A lysine projects from one of the target's helices, near a run of acidic side chains and a loop containing glycine and proline. That surface is the binding site considered here, on a NIPSNAP family protein from Actinomycetes. All the structures and binding effects described are computed, and none has been measured.

The target sequence is: MSAPDTHPPQLELRRYHAVSGRYEALLDRFEQHTLGLFTRHHMTSLGYWTPENEPDVLVYLLRHDGDPTENWAAFQDDPEWQRVKELTTADGPLTVSIESTFLRETRLNESLPA

The starting binder is an antibody Fv, numbered sequentially along each chain: VH: QVQLVQSGAEVKKPGSSVKVSCKASGGIFDDGSTSWVRQAPGQGLEWMGWIIPELGKANYAQKFQGRVIITADESSNTAYMELNSLKSEDTAVYYCAKKIWYPPTTNDKTTSQLKTIWGQGTMVTVSS VL: DIVLTQTPLSLPVSLGDQASISCRSSQSVVDDDGQDLLHWYLQKPGQSPKLLIYKASRRASGVPDRFSGSGSGTDFTLKISRVEAEDLGVYFCSQEVYGPRTTFGAGTKLELK

In silico complex, binder last:
Amino acid sequence: MSAPDTHPPQLELRRYHAVSGRYEALLDRFEQHTLGLFTRHHMTSLGYWTPENEPDVLVYLLRHDGDPTENWAAFQDDPEWQRVKELTTADGPLTVSIESTFLRETRLNESLPA
Amino acid sequence: QVQLVQSGAEVKKPGSSVKVSCKASGGIFDDGSTSWVRQAPGQGLEWMGWIIPELGKANYAQKFQGRVIITADESSNTAYMELNSLKSEDTAVYYCAKKIWYPPTTNDKTTSQLKTIWGQGTMVTVSS
Amino acid sequence: DIVLTQTPLSLPVSLGDQASISCRSSQSVVDDDGQDLLHWYLQKPGQSPKLLIYKASRRASGVPDRFSGSGSGTDFTLKISRVEAEDLGVYFCSQEVYGPRTTFGAGTKLELK
Repeated sequence: MSAPDTHPPQLELRRYHAVSGRYEALLDRFEQHTLGLFTRHHMTSLGYWTPENEPDVLVYLLRHDGDPTENWAAFQDDPEWQRVKELTTADGPLTVSIESTFLRETRLNESLPA
Repeated sequence: QVQLVQSGAEVKKPGSSVKVSCKASGGIFDDGSTSWVRQAPGQGLEWMGWIIPELGKANYAQKFQGRVIITADESSNTAYMELNSLKSEDTAVYYCAKKIWYPPTTNDKTTSQLKTIWGQGTMVTVSS
Repeated sequence: DIVLTQTPLSLPVSLGDQASISCRSSQSVVDDDGQDLLHWYLQKPGQSPKLLIYKASRRASGVPDRFSGSGSGTDFTLKISRVEAEDLGVYFCSQEVYGPRTTFGAGTKLELK
């Protein structure tokens, strides 16, 4: 028989390097707009952090339900997101760079204590 | 159907000012940016600046900084561009433009569609 | 400032010909979402510009499929597979990679031989 789990949810780790002085504006965009748009486009936020030694960096983990390429394309072409980008970058960009790493589970997840 | 209707042609003397209006009508007013672009006779397109009314912000091309004022009146769905200290080289057609992102059609799952809407243009002639 | 350089500036054709127009950017026009914010417009005499292609390769609503856009980063091409009389005019590329700053190429005049 075919494998039952050929399309498991995928995890994506992302790092946003904010422009100096723009970190709070980046967080505001996430809170006011991006978080809701992620949910609309089948991306579930699992957490948001800033590294202790990198105060201008936002790190977060997403779970994709479905194909991440399709999810990002739909998000990026959402008319609401197009408006949000225009509004939030009126004074220049918010980020210097964005990094993305897709993750697969290891067997260690099954060994974690309850 | 959204349309952008601009004020009529103007003849101005050097050193004076002109204020061109751009009214959105015929549909839902988009709260997005309004851009101003000019085109001298026989020349290409030159971006002048834009305004985002909900932010109360305007941004100008370096060439026009200090001479152009772009404003908007949301109650009348009208944007304005004022160009001061006019010179003969300011003779051009002045356009306003808006970008509108539409949702995909029910049968097209891939992308939003972009439409750009340009006003009809306003000829401003600067001559002695 | 991002400078867009179009070639050729004049492109004489016969109806039915294939036409190809280049737009080269002095800097990458890729935004934070990885999308090329490079657009193509056609301006016919006495008319406002009309959007043909947005985000490098996407046809605007109502644009015939004989128009296609390609390229990424800094080098972009607009192609017309079979030129028709209604396609004559001046073609402009533009970029808006970070909203407040828009620039245009100088234009390419597509005209009959």

Residues labelled heavy or light belong to the antibody, and all others to the target. The lysine is K85, which starts out in salt bridges with light D31 and D33. Each trial mutates the current lead, initially the starting design, and is judged against it.

Q: Light P100, in CDR-L3, rests against A90 in the target's loop. What does P100->Y do?

A: The mutation is computed to be favorable, and this design becomes the current lead. Light Y100 lies against P93, while its neighbor light Y98 leaves P93 to pack against K85 and E86 and hydrogen bond to Q82. Aromatic rings pair well with proline, though the gain may also come from the rearrangement around the new tyrosine.

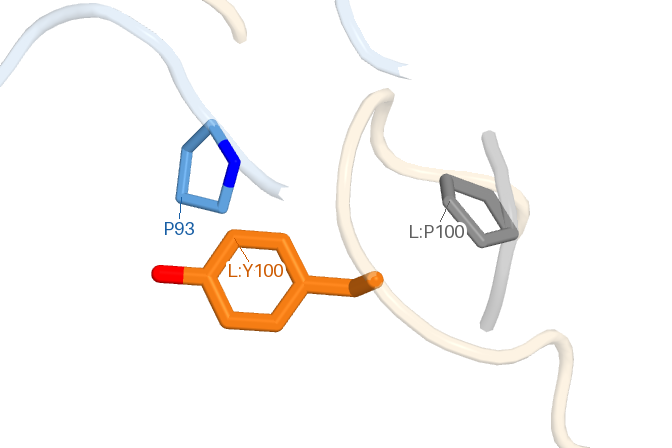
Light P100->Y near P93, with the old binder laid onto the new pose, the old side chain gray, the new one orange and target residues blue. These views use one predicted model apiece and draw its polar contacts as dashes; some don't hold up in repeat predictions, and the text doesn't count them.

Q: Light D32, in CDR-L1, hydrogen bonds to T95 and touches I98. How does D32->E compare?

A: It ranks better and is carried forward. Light E32 forms a salt bridge with R29 and lies along K85. The charge is the same, so the extra methylene probably helps by bringing the carboxylate within reach of the arginine.

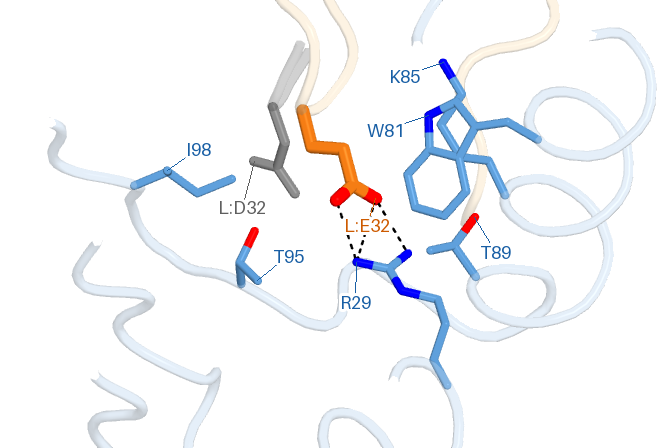
Light D32->E among R29, W81, K85, T89, T95 and I98.

Q: Heavy D31, in CDR-H1, hydrogen bonds to R83 through its backbone. What follows from D31->E?

A: The design scores level with the current lead, which stays in place. Heavy E31 makes no lasting contact with the target, suggesting that the backbone bond contributes little.

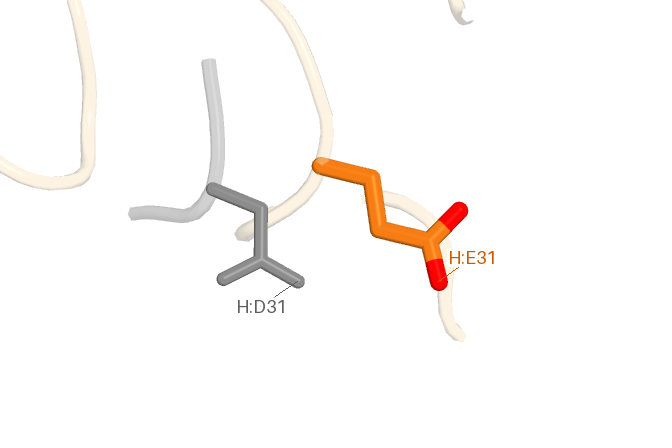
Heavy D31->E, with no target residue near enough to draw.

Q: Heavy I52, in CDR-H2, packs against L87, and heavy S112, in CDR-H3, hydrogen bonds to the backbone of D77. What happens with I52->E and S112->G together?

A: The pair is less likely to bind, by the model, and is dropped. Heavy E52 still meets L87 but puts a negative charge close to E86. Heavy G112 loses the hydrogen bond and only grazes P79, and heavy W101 comes away from Q82. New contacts elsewhere, including heavy L114 against Q82, do not make up the loss. Charge repulsion and a looser loop are both plausible causes, and this trial cannot separate them.

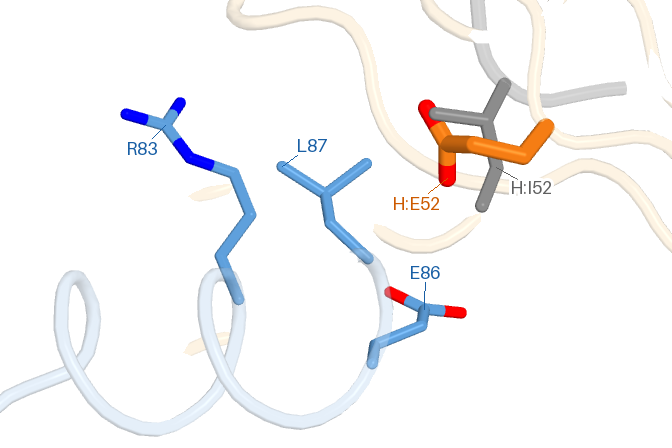
Heavy I52->E beside R83, E86 and L87.

Q: Heavy D30, in CDR-H1, has no regular partner on the target. What is the effect of D30->P?

A: The ranking is essentially unchanged, and the mutation is not kept. Heavy P30 also stays clear of the target. Proline restricts the backbone, but that appears to matter little here.

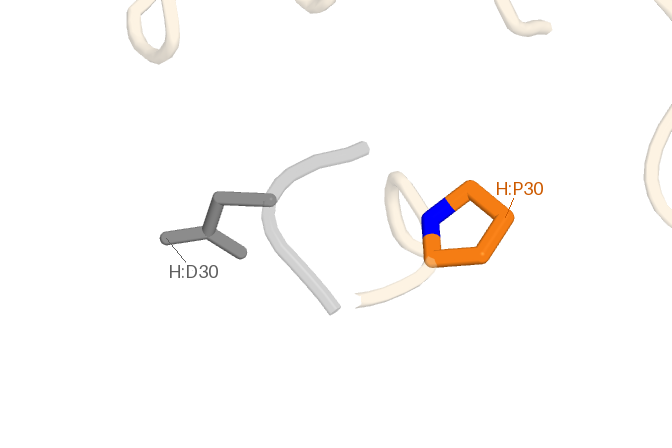
Heavy D30->P, with the old binder laid onto the new pose and no target residue near enough to draw.

Q: Light Y98 now packs against K85, E86 and T89. How does Y98->V fare?

A: It is computed to be neutral, so the current lead keeps its tyrosine. Light V98 has no consistent target contact, but light Y100 moves onto K85 and E86. One tyrosine seems able to cover for the other.

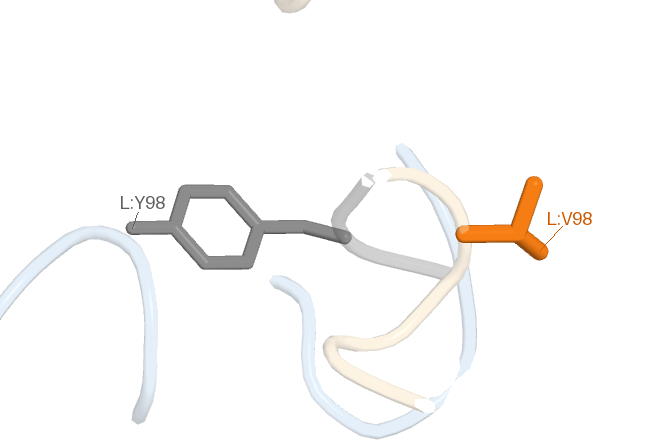
Light Y98->V, with the old binder laid onto the new pose and no target residue within drawing range.

Q: Heavy I52 sits against L87, and heavy S112 bonds to the D77 backbone. What about I52->V with S112->A?

A: This pair scores above the current lead and replaces it. Heavy V52 preserves the nonpolar contact with L87. Heavy A112 packs against P79 and forms a backbone-to-backbone hydrogen bond with D77, which needs no hydroxyl. Elsewhere in CDR-H3, heavy W101 hydrogen bonds to E86, heavy T106 meets P79, and heavy D108 hydrogen bonds to H42. Small nonpolar side chains may let the loops settle more snugly, but neither mutation can be credited alone.

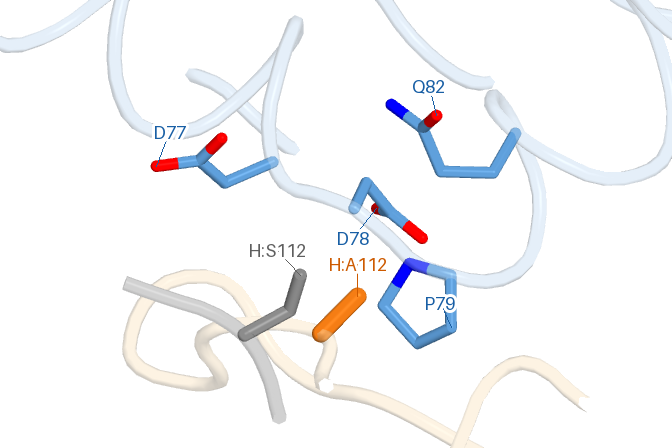
Heavy S112->A with D77, D78, P79 and Q82.

Q: Heavy K57, in CDR-H2, forms a salt bridge with D91. What does K57->H change?

A: The two designs rank about equally, and the lysine stays. Heavy H57 hydrogen bonds to D91, apparently an adequate substitute. Heavy T106 and T110 lose touch with P79, and heavy D108 with H42, with no evident net cost.

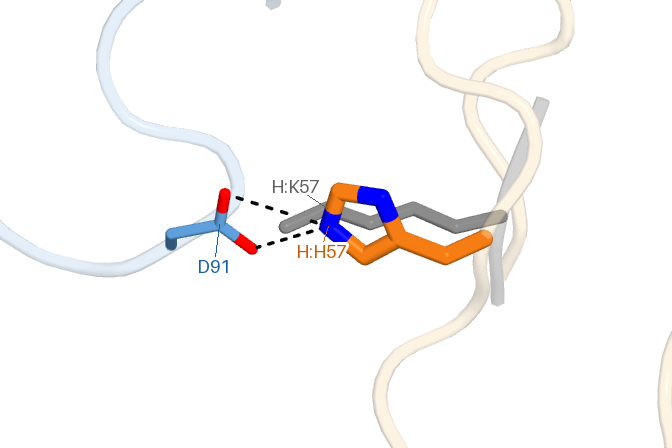
Heavy K57->H beside D91.

Q: In the current lead, light Y98 is back against P93. What comes of Y98->E?

A: The mutation is computed to be unfavorable and is set aside. Light E98 only brushes T89 and P93, light K55 ends up near the like-charged K85, and the same CDR-H3 contacts with P79 and H42 disappear. Valine was tolerated in an earlier lead, so the trouble may be a charge beside this largely uncharged patch more than the missing ring.

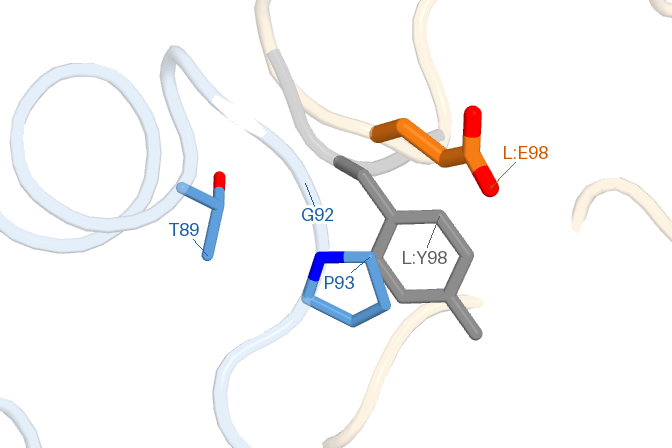
Light Y98->E near T89, G92 and P93.

Q: Light Q35, in CDR-L1, now hydrogen bonds to K85. How does Q35->N turn out?

A: It scores below the current lead, so glutamine is retained. Light N35 scarcely reaches K85, and heavy T106 and T110 leave P79. Asparagine offers the same amide on a shorter arm, probably too short for this hydrogen bond.

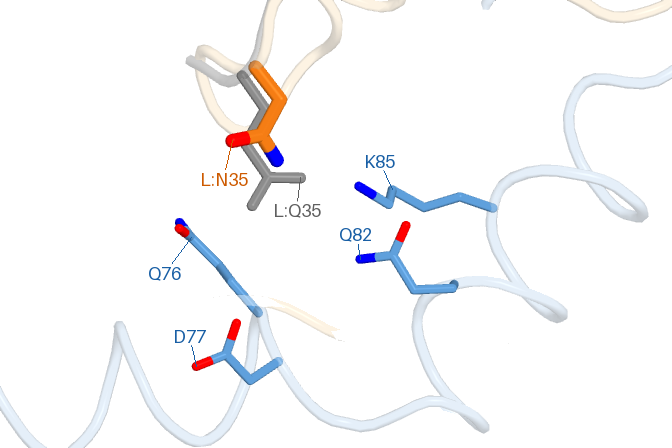
Light Q35->N among Q76, D77, Q82 and K85.

Q: Light Y100 lies against G92 in the current lead. What does Y100->L bring?

A: The model finds it about as likely to bind, and the current lead stands. Light L100 packs against E86, while light Y98 takes over G92. With leucine matching tyrosine, and tyrosine having outranked proline, a bulky side chain may matter more here than an aromatic one.

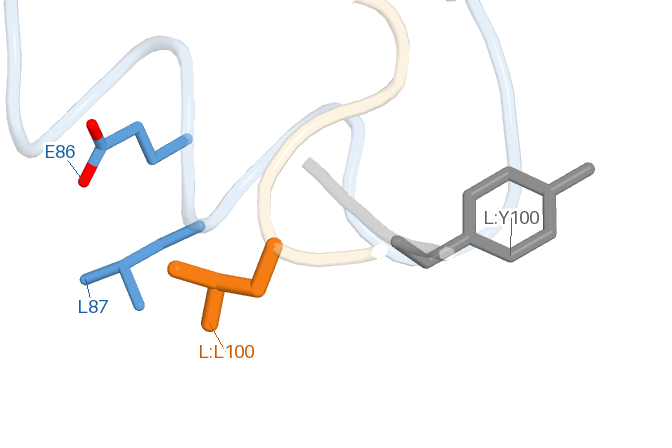
Light Y100->L near E86 and L87, with the old binder laid onto the new pose.

Q: Light D31, in CDR-L1, makes a salt bridge with K85. Where does D31->V leave the design?

A: It ranks far worse and is discarded. The model cannot place this binder on the target with confidence, so there are no new contacts to interpret. Valine cannot pair with a lysine's charge, and the size of the drop suggests that this salt bridge helps anchor the interface, although the aspartate might also shape its own loop.

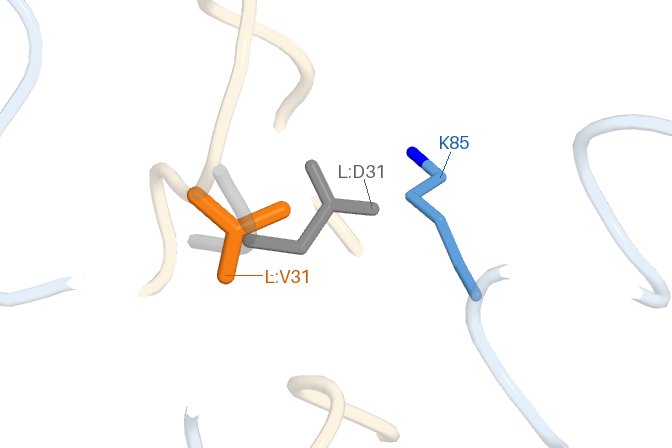
Light D31->V with K85.

Q: Light E32 pairs with R29 and lies along K85. What happens on reverting it, E32->D?

A: By the model, the reverted design is less likely to bind, so glutamate remains. Light D32 returns to T95 and I98 and gives up the salt bridge. This mirrors the earlier swap and supports the idea that reaching R29 is what counts.

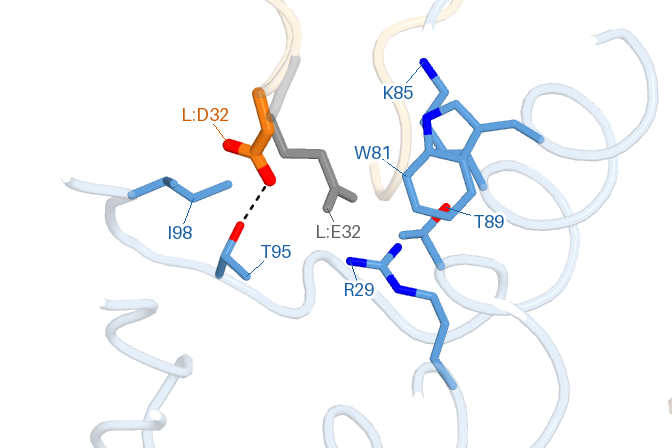
Light E32->D among R29, W81, K85, T89, T95 and I98.

Q: In CDR-H3, heavy Y102 has no stable target contact, and heavy T111 packs against D77. What results from Y102->E with T111->R?

A: The pair scores far below the current lead and is not adopted. Heavy R111 does gain a salt bridge with D77, while heavy E102 stays off the target. Heavy W101 loses its hydrogen bond to E86, and the contacts of heavy T106 with P79 and heavy D108 with H42 vanish. These changes do not readily explain so large a drop. Either mutation could be disturbing the shape of the loop.

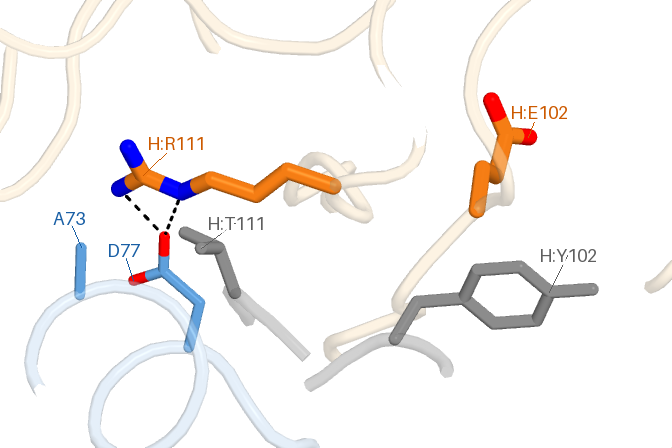
Heavy T111->R and Y102->E with A73 and D77, the old binder laid onto the new pose.

Q: Heavy K99, at the base of CDR-H3, now forms a salt bridge with E86. What is the effect of K99->H?

A: The design ranks worse, and the lysine is kept. Heavy H99, shorter and mostly uncharged, holds no contact with the target. The CDR-H3 contacts with P79 and H42 go too, but they also went in the neutral heavy K57->H trial, so the lost salt bridge is the likelier cause.

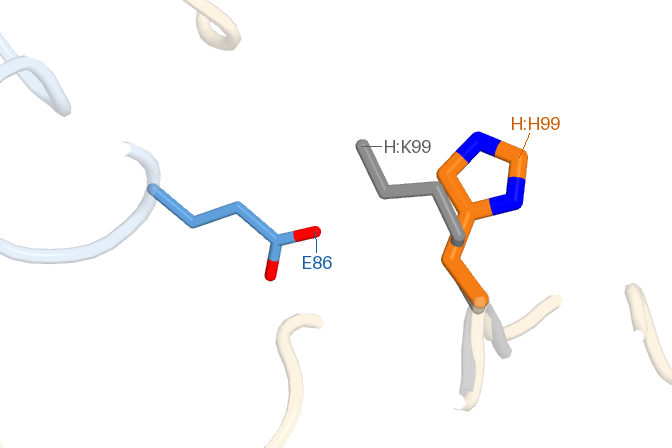
Heavy K99->H with E86.

The best design overall carries light P100->Y and D32->E with heavy I52->V and S112->A. It ranks far better than the start, and its interface is predicted with confidence.

Its sequence is: VH: QVQLVQSGAEVKKPGSSVKVSCKASGGIFDDGSTSWVRQAPGQGLEWMGWIVPELGKANYAQKFQGRVIITADESSNTAYMELNSLKSEDTAVYYCAKKIWYPPTTNDKTTAQLKTIWGQGTMVTVSS VL: DIVLTQTPLSLPVSLGDQASISCRSSQSVVDEDGQDLLHWYLQKPGQSPKLLIYKASRRASGVPDRFSGSGSGTDFTLKISRVEAEDLGVYFCSQEVYGYRTTFGAGTKLELK

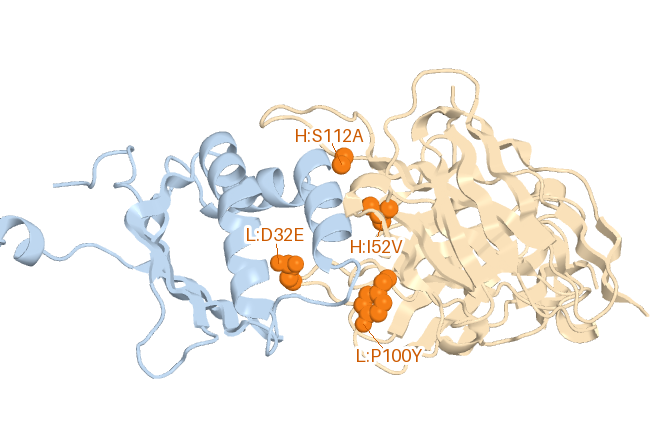
The whole final complex, with the target pale blue, the binder pale orange and the side chains that differ from the start as orange spheres.

For this target, the predictions favor an acidic CDR-L1 gathered around K85, with aspartate at light 31 above all. Reach matters too, with glutamate at light 32 for R29 and glutamine at light 35 for K85. They also favor lysine at heavy 99 facing E86, whereas D91 accepts either lysine or histidine at heavy 57. Light D33 on K85, light R58 on D77, heavy E54 on R83, heavy W50 on A90 and heavy W101 on P79, Q82 and E86 round out the modelled interface, though none was varied.

For packing, the predictions favor tyrosine or leucine at light 100, and valine at heavy 52 against L87 combined with alanine at heavy 112 against P79. They weigh against removing the charge at light 31 or heavy 99, shortening light 32 or 35, and placing glutamate at light 98. Two combinations are also disfavored: heavy E52 with G112, and heavy E102 with R111, despite its new salt bridge.